Mutating a nanobody against a DUF4926 protein

The target is a DUF4926 domain-containing protein from Pseudomonadota: MKLLDVVALLEPIPKQHLLRGQVGTVVEELDPGYVEVEFLVGDDYITLAVAADRLMPLHYTPNKSIRAA

The starting nanobody, numbered sequentially along its chain: QVQLQESGGGLVQPGGSLRLSCAASGFTSSYTTMYWVRQAPEKGLEWVSTIGRTGKITYYADSVKGRFTVSRDNAKNTLYLQMNSLKPEDAAQYYCAKGYYGGGYLEFAYRGQGTQVTVSS

Folding the sequences together gives this model.
């Protein structure tokens, strides 16, 4: 994951009112295996360091094919 | 490289008030969500409050709702926790912290040294 990637949470963080599938933006790359993610919540931002394996990168461009070779 | 320093703790009677401060350096607090957590003797860390980057979103643990107010002054890189109607159960070491999510729960390993709040008659 890289700076400014768009990602989604793979599981909720209920105490922070963040949902599974909550979309955020990577605002900092952290060591090791963590990224700082910014989630828009209402008129504010909730940011926290999230392990990269708890996030799904989102692709805006339609995927042409995912055929196995 | 981020330094957090809590202050404002002390001894107070039940029903009293305290205001805790957290000075941040090494980054501006205006760019990150901050947390207040506390630890009583022989207990784990308990999440107390969350404040969003701009201070518009605030969240509280049920045990402190209506009594505690979190705020921030981003020009001073300082967070505050106003604690009113203090109870003996609020006695703890209080920390400001960054949140890390990676083990199925939110961790607060990155925090200052804390400030002690003692509530006694």
């Amino acid at each position: 994951m890289k700076l400014l990637d768009v990602v989604a949470l793979l599981e909720p963080i209920p105490k922070q009112h963040l949902l599974r599938g909550q979309v955020g933006t990577v605002v900092e790359e952290l060591d090791p295996g963590y990224v700082e993610v910014e989630f828009l919540v209402g008129d504010d931002y909730i940011t926290l360091a999230v392990a990269a394996d708890r996030l799904m990168p989102l692709h805006y461009t339609p995927n042409k094919s995912i055929r196995a070779a | 490289q981020v330094q957090l320093q809590e202050s404002g703790g002390g001894l107070v009677q039940p029903g009293g008030s305290l205001r805790l401060s957290c000075a941040a350096s090494g980054f501006t607090s205006s760019y990150t969500t901050m947390y207040w957590v506390r630890q009583a003797p022989e207990k784990g860390l308990e999440w107390v409050s969350t404040i969003g980057r701009t201070g518009k979103i605030t969240y509280y643990a049920d045990s402190v709702k209506g009594r505690f107010t979190v705020s921030r002054d981003n020009a001073k890189n300082t967070l505050y926790l106003q604690m009113n109607s203090l109870k003996p159960e609020d006695a703890a070491q209080y920390y400001c912290a960054k949140g890390y999510y990676g083990g199925g729960y939110l961790e607060f390993a990155y925090r200052g040294q804390g400030t002690q709040v003692t509530v006694s008659s």

None of these binders has been made or tested, and all structures and binding effects are computed predictions.

What happens when the binder's Gly99 is mutated to Asp and Glu107 to Gln? Predicted binding is essentially unchanged, and the starting design remains the current lead. Position 99 loses its backbone hydrogen bond with target Ala49 and brings a negative charge near target Glu36, whose salt bridge to binder Lys98 disappears. Position 107 makes no lasting contact either way. The contacts do not explain why these losses are tolerated.

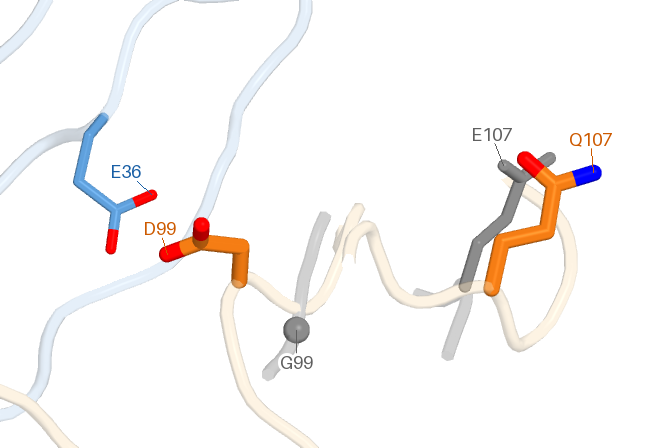
Gly99 to Asp and Glu107 to Gln with target Glu36, showing old side chains in gray, new ones in orange and the target in blue. In every panel, a dashed line is a polar contact in that particular model; the description keeps to bonds found in a majority of the models.

What about Gly102 to Ala with Gly103 to Tyr, both in CDR3? Predicted affinity increases, and this mutant becomes the current lead. Position 102 trades a backbone hydrogen bond to target Arg54 for one with Ala49 and settles against target Ile13, while Tyr103 finds no stable partner. Binder Tyr100 now rests on target Gln16 and Leu48. Added nonpolar contact may explain the gain, though neither mutation can be credited alone.

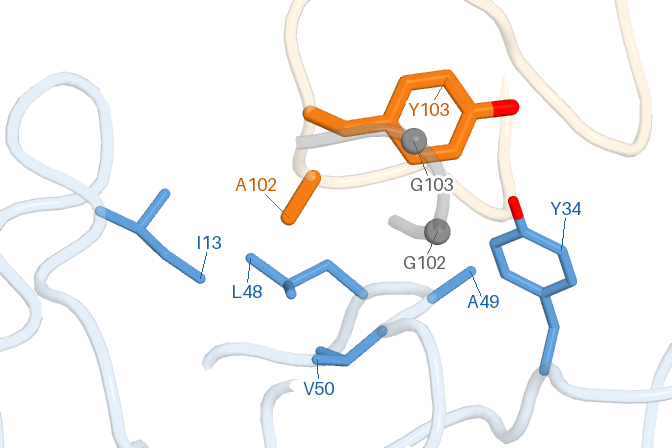
Gly102 to Ala and Gly103 to Tyr, with target Ile13, Leu48 and Ala49.

How does Tyr101 to Phe fare? It is predicted to be harmless but offers no gain, so it is not kept. Removing the hydroxyl costs a hydrogen bond to target Asp31, while the ring stays against target Tyr34 and Ala49 and also reaches Leu30. The ring seems to matter more than its polar tip.

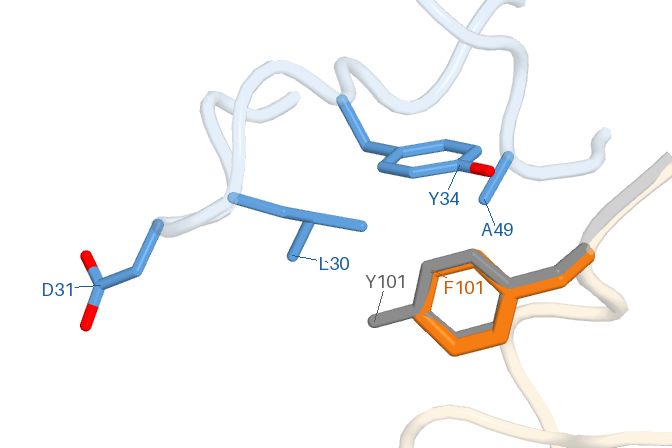
Tyr101 to Phe, with target Leu30, Asp31, Tyr34 and Ala49.

What follows from Tyr35 to His with Tyr103 to Leu? Predicted binding is greatly reduced, and the current lead stays. The mutant cannot be placed reliably on the target. Tyr35, in CDR1, hydrogen bonds to the backbone of target Thr47, which a shorter histidine may not reach. Tyr103 has no persistent contact to lose, but its mutation could still contribute.

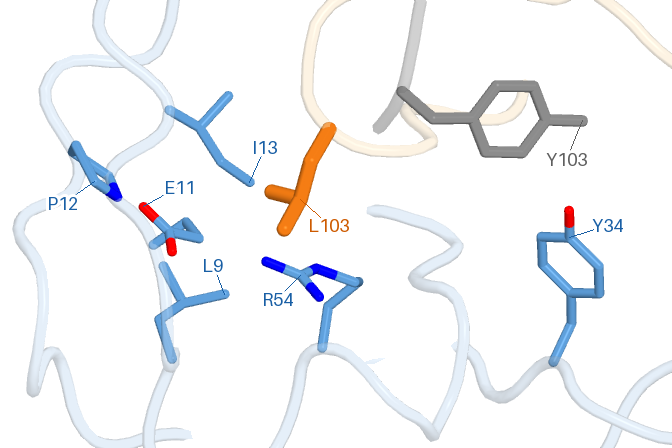
Tyr103 to Leu, with target Glu11, Ile13 and Arg54.

What if Tyr35 goes to Leu and Tyr59 to Leu? Predicted affinity decreases sharply, and no dependable complex emerges. Leucine cannot supply the side-chain hydrogen bond from position 35 to target Thr47, and it lacks the flat ring that Tyr59, in CDR2, lays against target Gln16, His17 and Ile46. Either loss could be responsible.

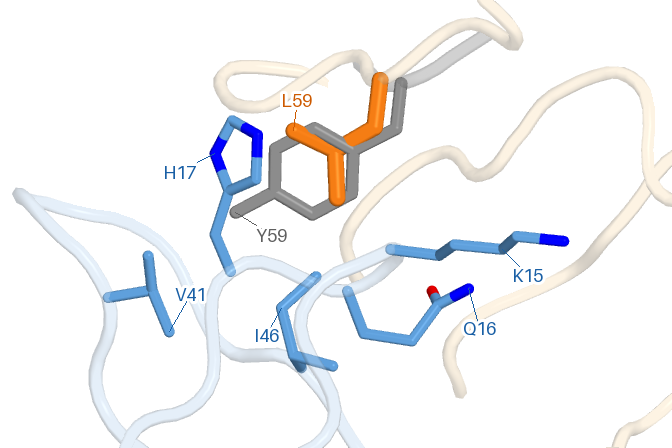
Tyr59 to Leu, with target Gln16, His17 and Ile46.

How do Ile57 to Trp and Tyr100 to Val act together? They are predicted to be very harmful, leaving the binder's placement uncertain. In the current lead, Ile57 fits against target Asp44 and Ile46, and Tyr100 covers target Gln16 and Leu48. Tryptophan may crowd the first site, or valine may underfill the second.

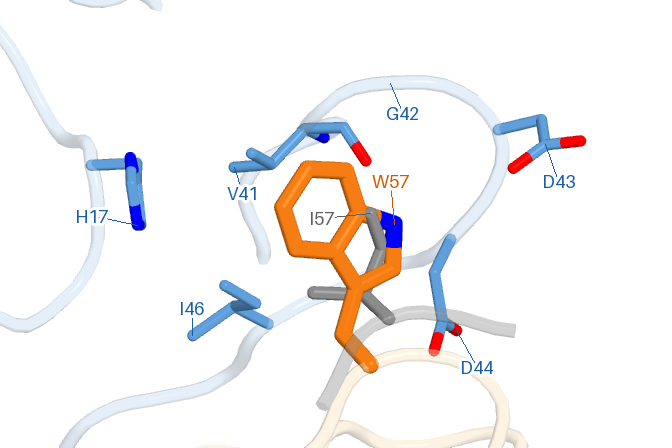
Ile57 to Trp, with target Asp43, Asp44 and Ile46.

What is the effect of Ile57 to Val with Tyr59 to Gln? The pair is predicted to weaken binding. Val57 holds on to target Asp44 but no longer reaches Ile46, and Gln59 only grazes target Lys15, Gln16 and His17. Binder Thr50 and Tyr100 also let go of target Gln16. The smaller side chains apparently leave this patch poorly covered.

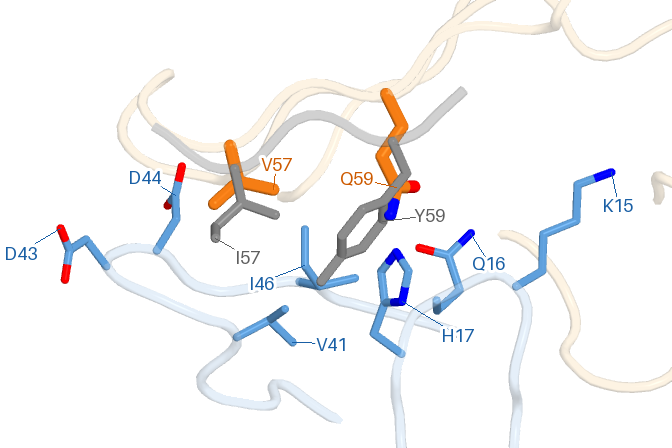
Ile57 to Val and Tyr59 to Gln, with target Gln16, His17, Asp44 and Ile46.

What does Tyr59 to His do on its own? Predicted binding is severely reduced, with no trustworthy bound arrangement. Here the loss can be assigned to position 59. Histidine is aromatic, but its smaller, more polar ring is probably a poor substitute for tyrosine against target Gln16, His17 and Ile46.

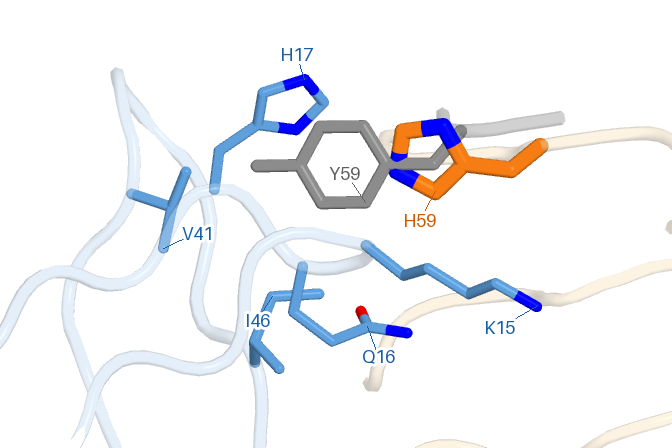
Tyr59 to His, with target Gln16, His17 and Ile46.

And Glu107 to Ser, in CDR3? Predicted affinity decreases. Neither side chain keeps in touch with the target, so local contacts offer no explanation. The effect may run through the loop's shape, since binder Tyr100 leaves target Gln16 and Leu48, and its backbone hydrogen bond with target Ala49 passes to binder Gly99.

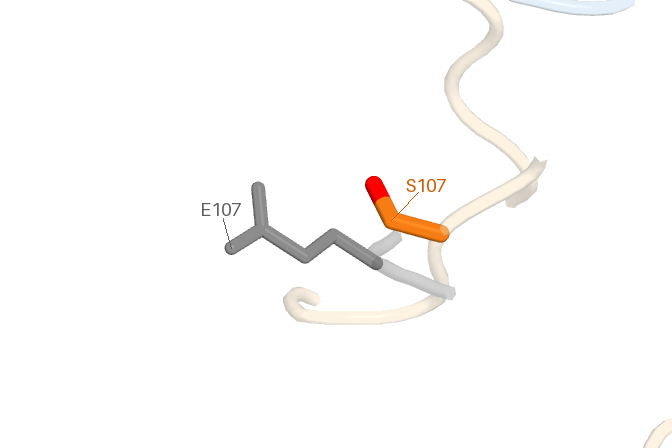
Glu107 to Ser, with no target residue near enough to show.

What comes of combining Gly99 to Ala with Tyr101 to Phe? Predicted binding is improved, and both mutations join the current lead. Whereas glycine only skims the target, Ala99 sits on target Leu48 and pairs its backbone with Ala49. Phe101 moves onto target Glu11 and Ile13, with backbone hydrogen bonds to Ala49 and Ala51, and binder Tyr100 takes over the site at target Tyr34. Since Phe101 alone is neutral, the alanine's methyl group probably tips the loop into this arrangement, although it may need Phe101 to do so.

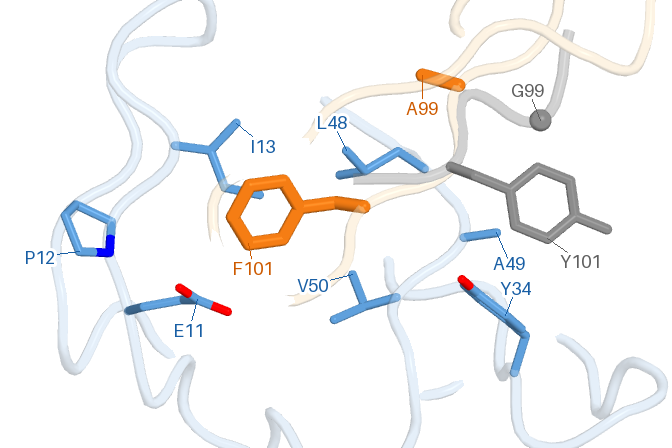
Gly99 to Ala and Tyr101 to Phe, with target Glu11, Ile13, Leu48 and Ala49.

How about Ala99 to Trp with Phe101 to His? This mutant is predicted to weaken binding greatly. Both positions keep their backbone pairing with target Ala49, but Trp99 loses target Leu48, and His101 loses target Glu11 and Ala51. Further along the loop, Tyr103 and Gly104 give up hydrogen bonds. New salt bridges from binder Lys98 to target Glu28 and Glu36 seemingly cannot offset the poorer fit.

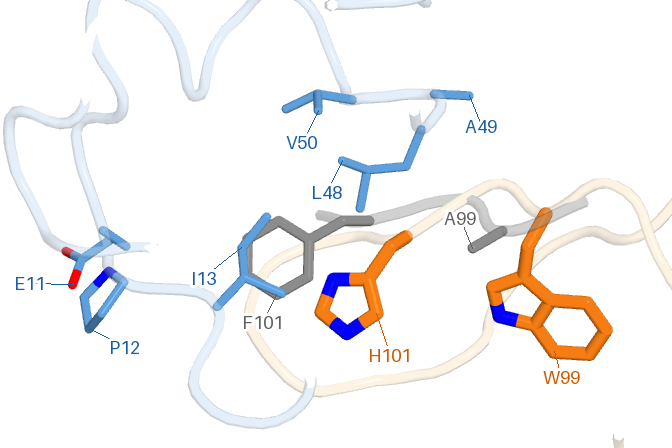
Ala99 to Trp and Phe101 to His, with target Glu11, Ile13, Leu48 and Ala49.

What does Thr32 to Tyr do in CDR1? It is predicted to strengthen binding, and the mutant becomes the current lead. Threonine has no consistent partner at this stage, whereas tyrosine hydrogen bonds to target Glu28 and lies against Glu36. A long aromatic side chain tipped with a hydrogen bond donor appears to suit this acidic patch, even though binder Lys56 loses a salt bridge to target Asp43.

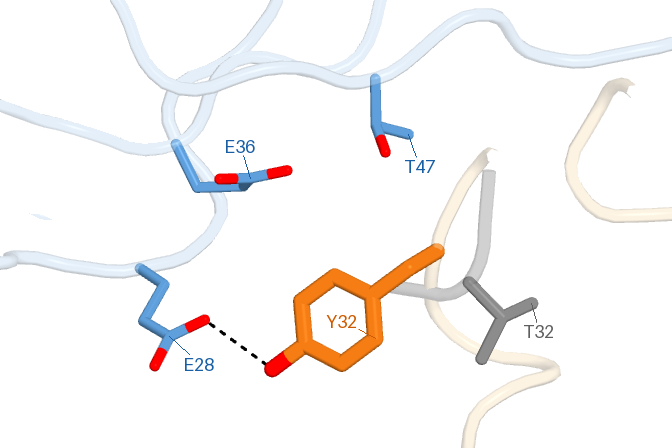
Thr32 to Tyr, with target Glu28, Glu36 and Thr47.

What does Leu106 to Tyr do in CDR3? Predicted affinity decreases steeply. Leucine nestles against target Ile13 and Gln16, but tyrosine forms no stable contact. Binder Tyr32, Tyr35 and Ala99 also lose packing, which suggests that the larger ring does not fit and unsettles the surrounding interface.

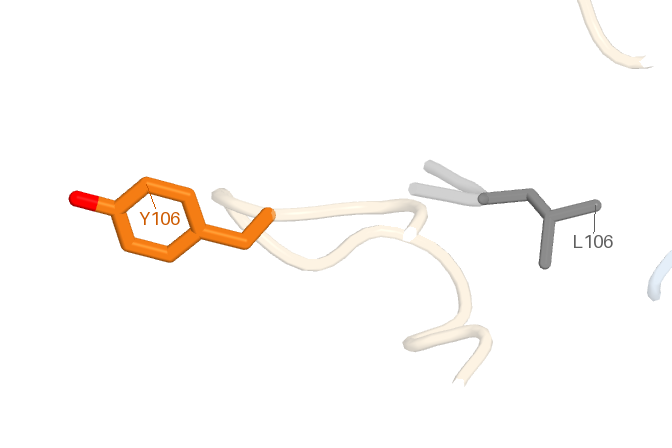
Leu106 to Tyr, with no target residue near enough to show.

How does the binder respond to Lys56 to Asn with Tyr59 to Phe? Predicted binding is much reduced. Asn56 still meets target Asp43 and Asp44, Phe59 still covers target Gln16, His17 and Ile46, and only binder Tyr35 slips off Gln16. The contacts hardly account for so large a drop. The lysine's charge near the aspartates or the tyrosine's hydroxyl may matter, but this mutant cannot separate them.

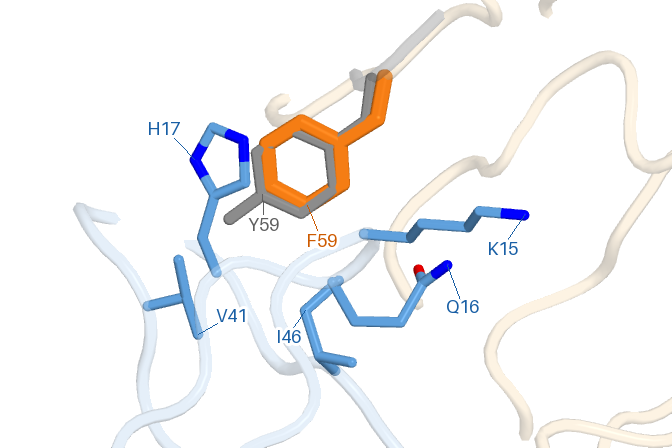
Tyr59 to Phe, with target Gln16, His17 and Ile46.

What if Tyr32 goes to His and Thr33 to His? The pair is predicted to be highly harmful, and no reliable complex is found. Thr33 lies close against target Ile46 and Thr47 and hydrogen bonds to the target backbone at Tyr45 and Thr47, so a ring may not fit there. His32 may also fall short of target Glu28.

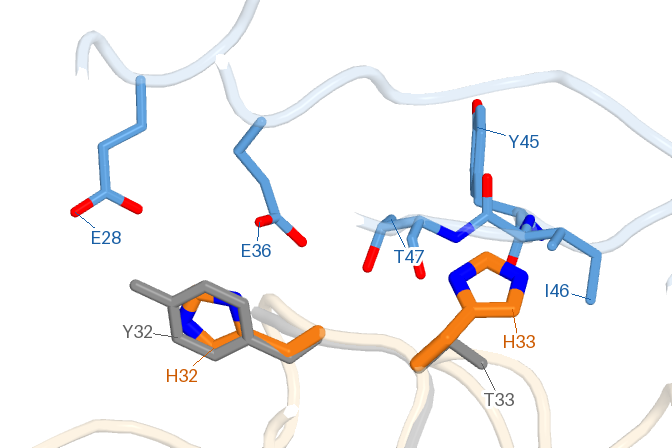
Tyr32 to His and Thr33 to His, overlaid on the current lead's complex, with target Glu28, Tyr45 and Thr47.

How does Ala99 to Val compare? Predicted affinity decreases by a wide margin. Valine loses the packing on target Leu48 and the backbone hydrogen bond with Ala49. Binder Tyr100 leaves target Tyr34, and binder Tyr32 loses its bond to target Glu28. Branching so near the backbone probably keeps the loop from lying along the target's strand.

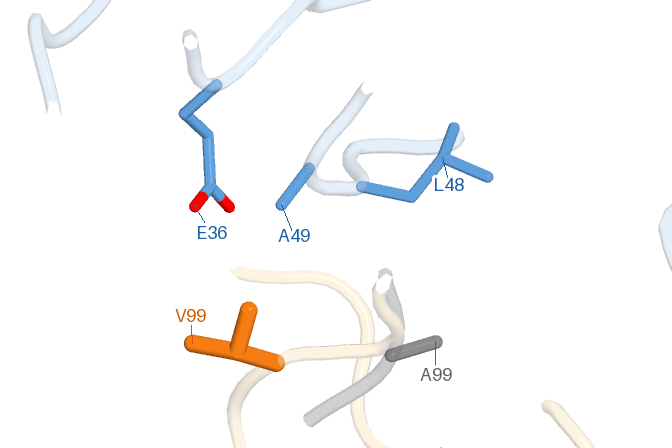
Ala99 to Val, with target Glu36, Leu48 and Ala49.

What results from Tyr35 to Gly with Arg53 to Gly? Predicted binding is drastically reduced, and the binder has no well-defined position. Glycine strips away the contacts of Tyr35 with target Gln16 and Thr47, along with the salt bridge of Arg53 to target Glu38 and its packing on Tyr45. Either loss, or added backbone flexibility, could be the cause.

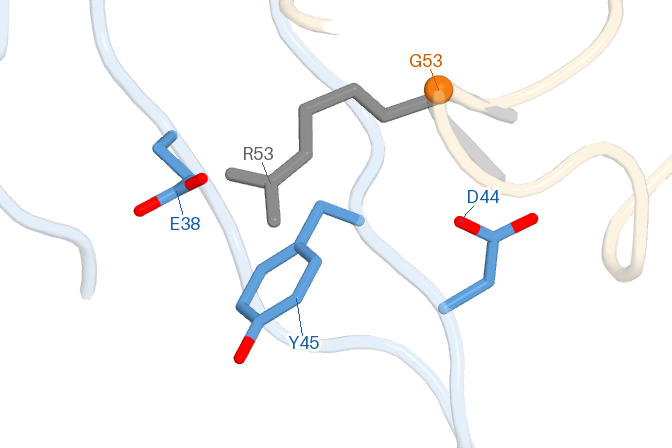
Arg53 to Gly, overlaid on the current lead's complex, with target Glu38, Asp44 and Tyr45.

And Ala99 to Arg? It is predicted to weaken binding. Arginine forms salt bridges with target Glu28 and Glu36, but gives up target Leu48 and the backbone pairing with Ala49, while binder Tyr32 comes off Glu36. Complementary charge may explain why it costs less than valine, yet it seems not to replace alanine's close fit.

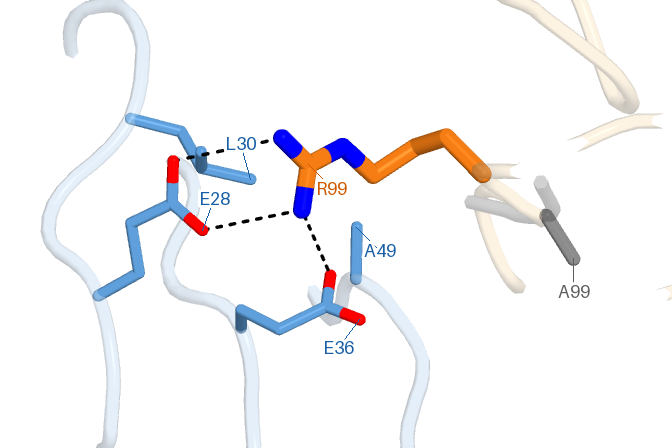
Ala99 to Arg, with target Glu28, Leu30, Glu36 and Ala49.

The best design overall carries Thr32 to Tyr, Gly99 to Ala, Tyr101 to Phe, Gly102 to Ala and Gly103 to Tyr. Its predicted binding is greatly improved over the start, and its interface is modelled with moderate confidence.

Its sequence is: QVQLQESGGGLVQPGGSLRLSCAASGFTSSYYTMYWVRQAPEKGLEWVSTIGRTGKITYYADSVKGRFTVSRDNAKNTLYLQMNSLKPEDAAQYYCAKAYFAYGYLEFAYRGQGTQVTVSS

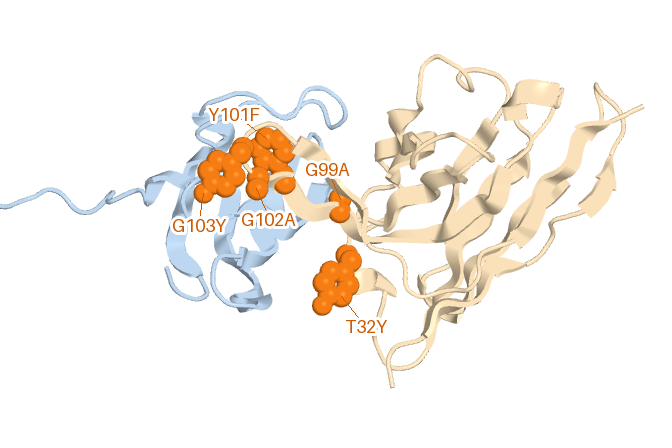
The final complex, with the target in pale blue, the binder in pale orange and the mutated side chains as orange spheres.

The predictions favor a binder that follows the target from Asp44 to Ala51 with backbone hydrogen bonds, supplied by Thr33, CDR2 residues 53 to 57, Ala99 and Phe101. They prefer small alanine at binder position 99 and nonpolar Phe101 and Leu106 against target Ile13. In the best design, Tyr100 and Ala102 also meet target Tyr34, and Tyr103 reaches target Asp53 and Arg54. The target's acidic residues appear to suit hydrogen bond donors, with binder Tyr32 facing Glu28 and binder Arg53 facing Glu38, while the area around target Gln16 favors tyrosines at binder positions 35 and 59.

The predictions argue against branched or bulky residues at binder position 99, tyrosine at 106, serine at 107 and histidine at 59. Every other mutant that replaces Tyr59 or Tyr35 also loses predicted affinity, though always alongside a second mutation. New salt bridges appear to be a poor trade for close packing and backbone pairing.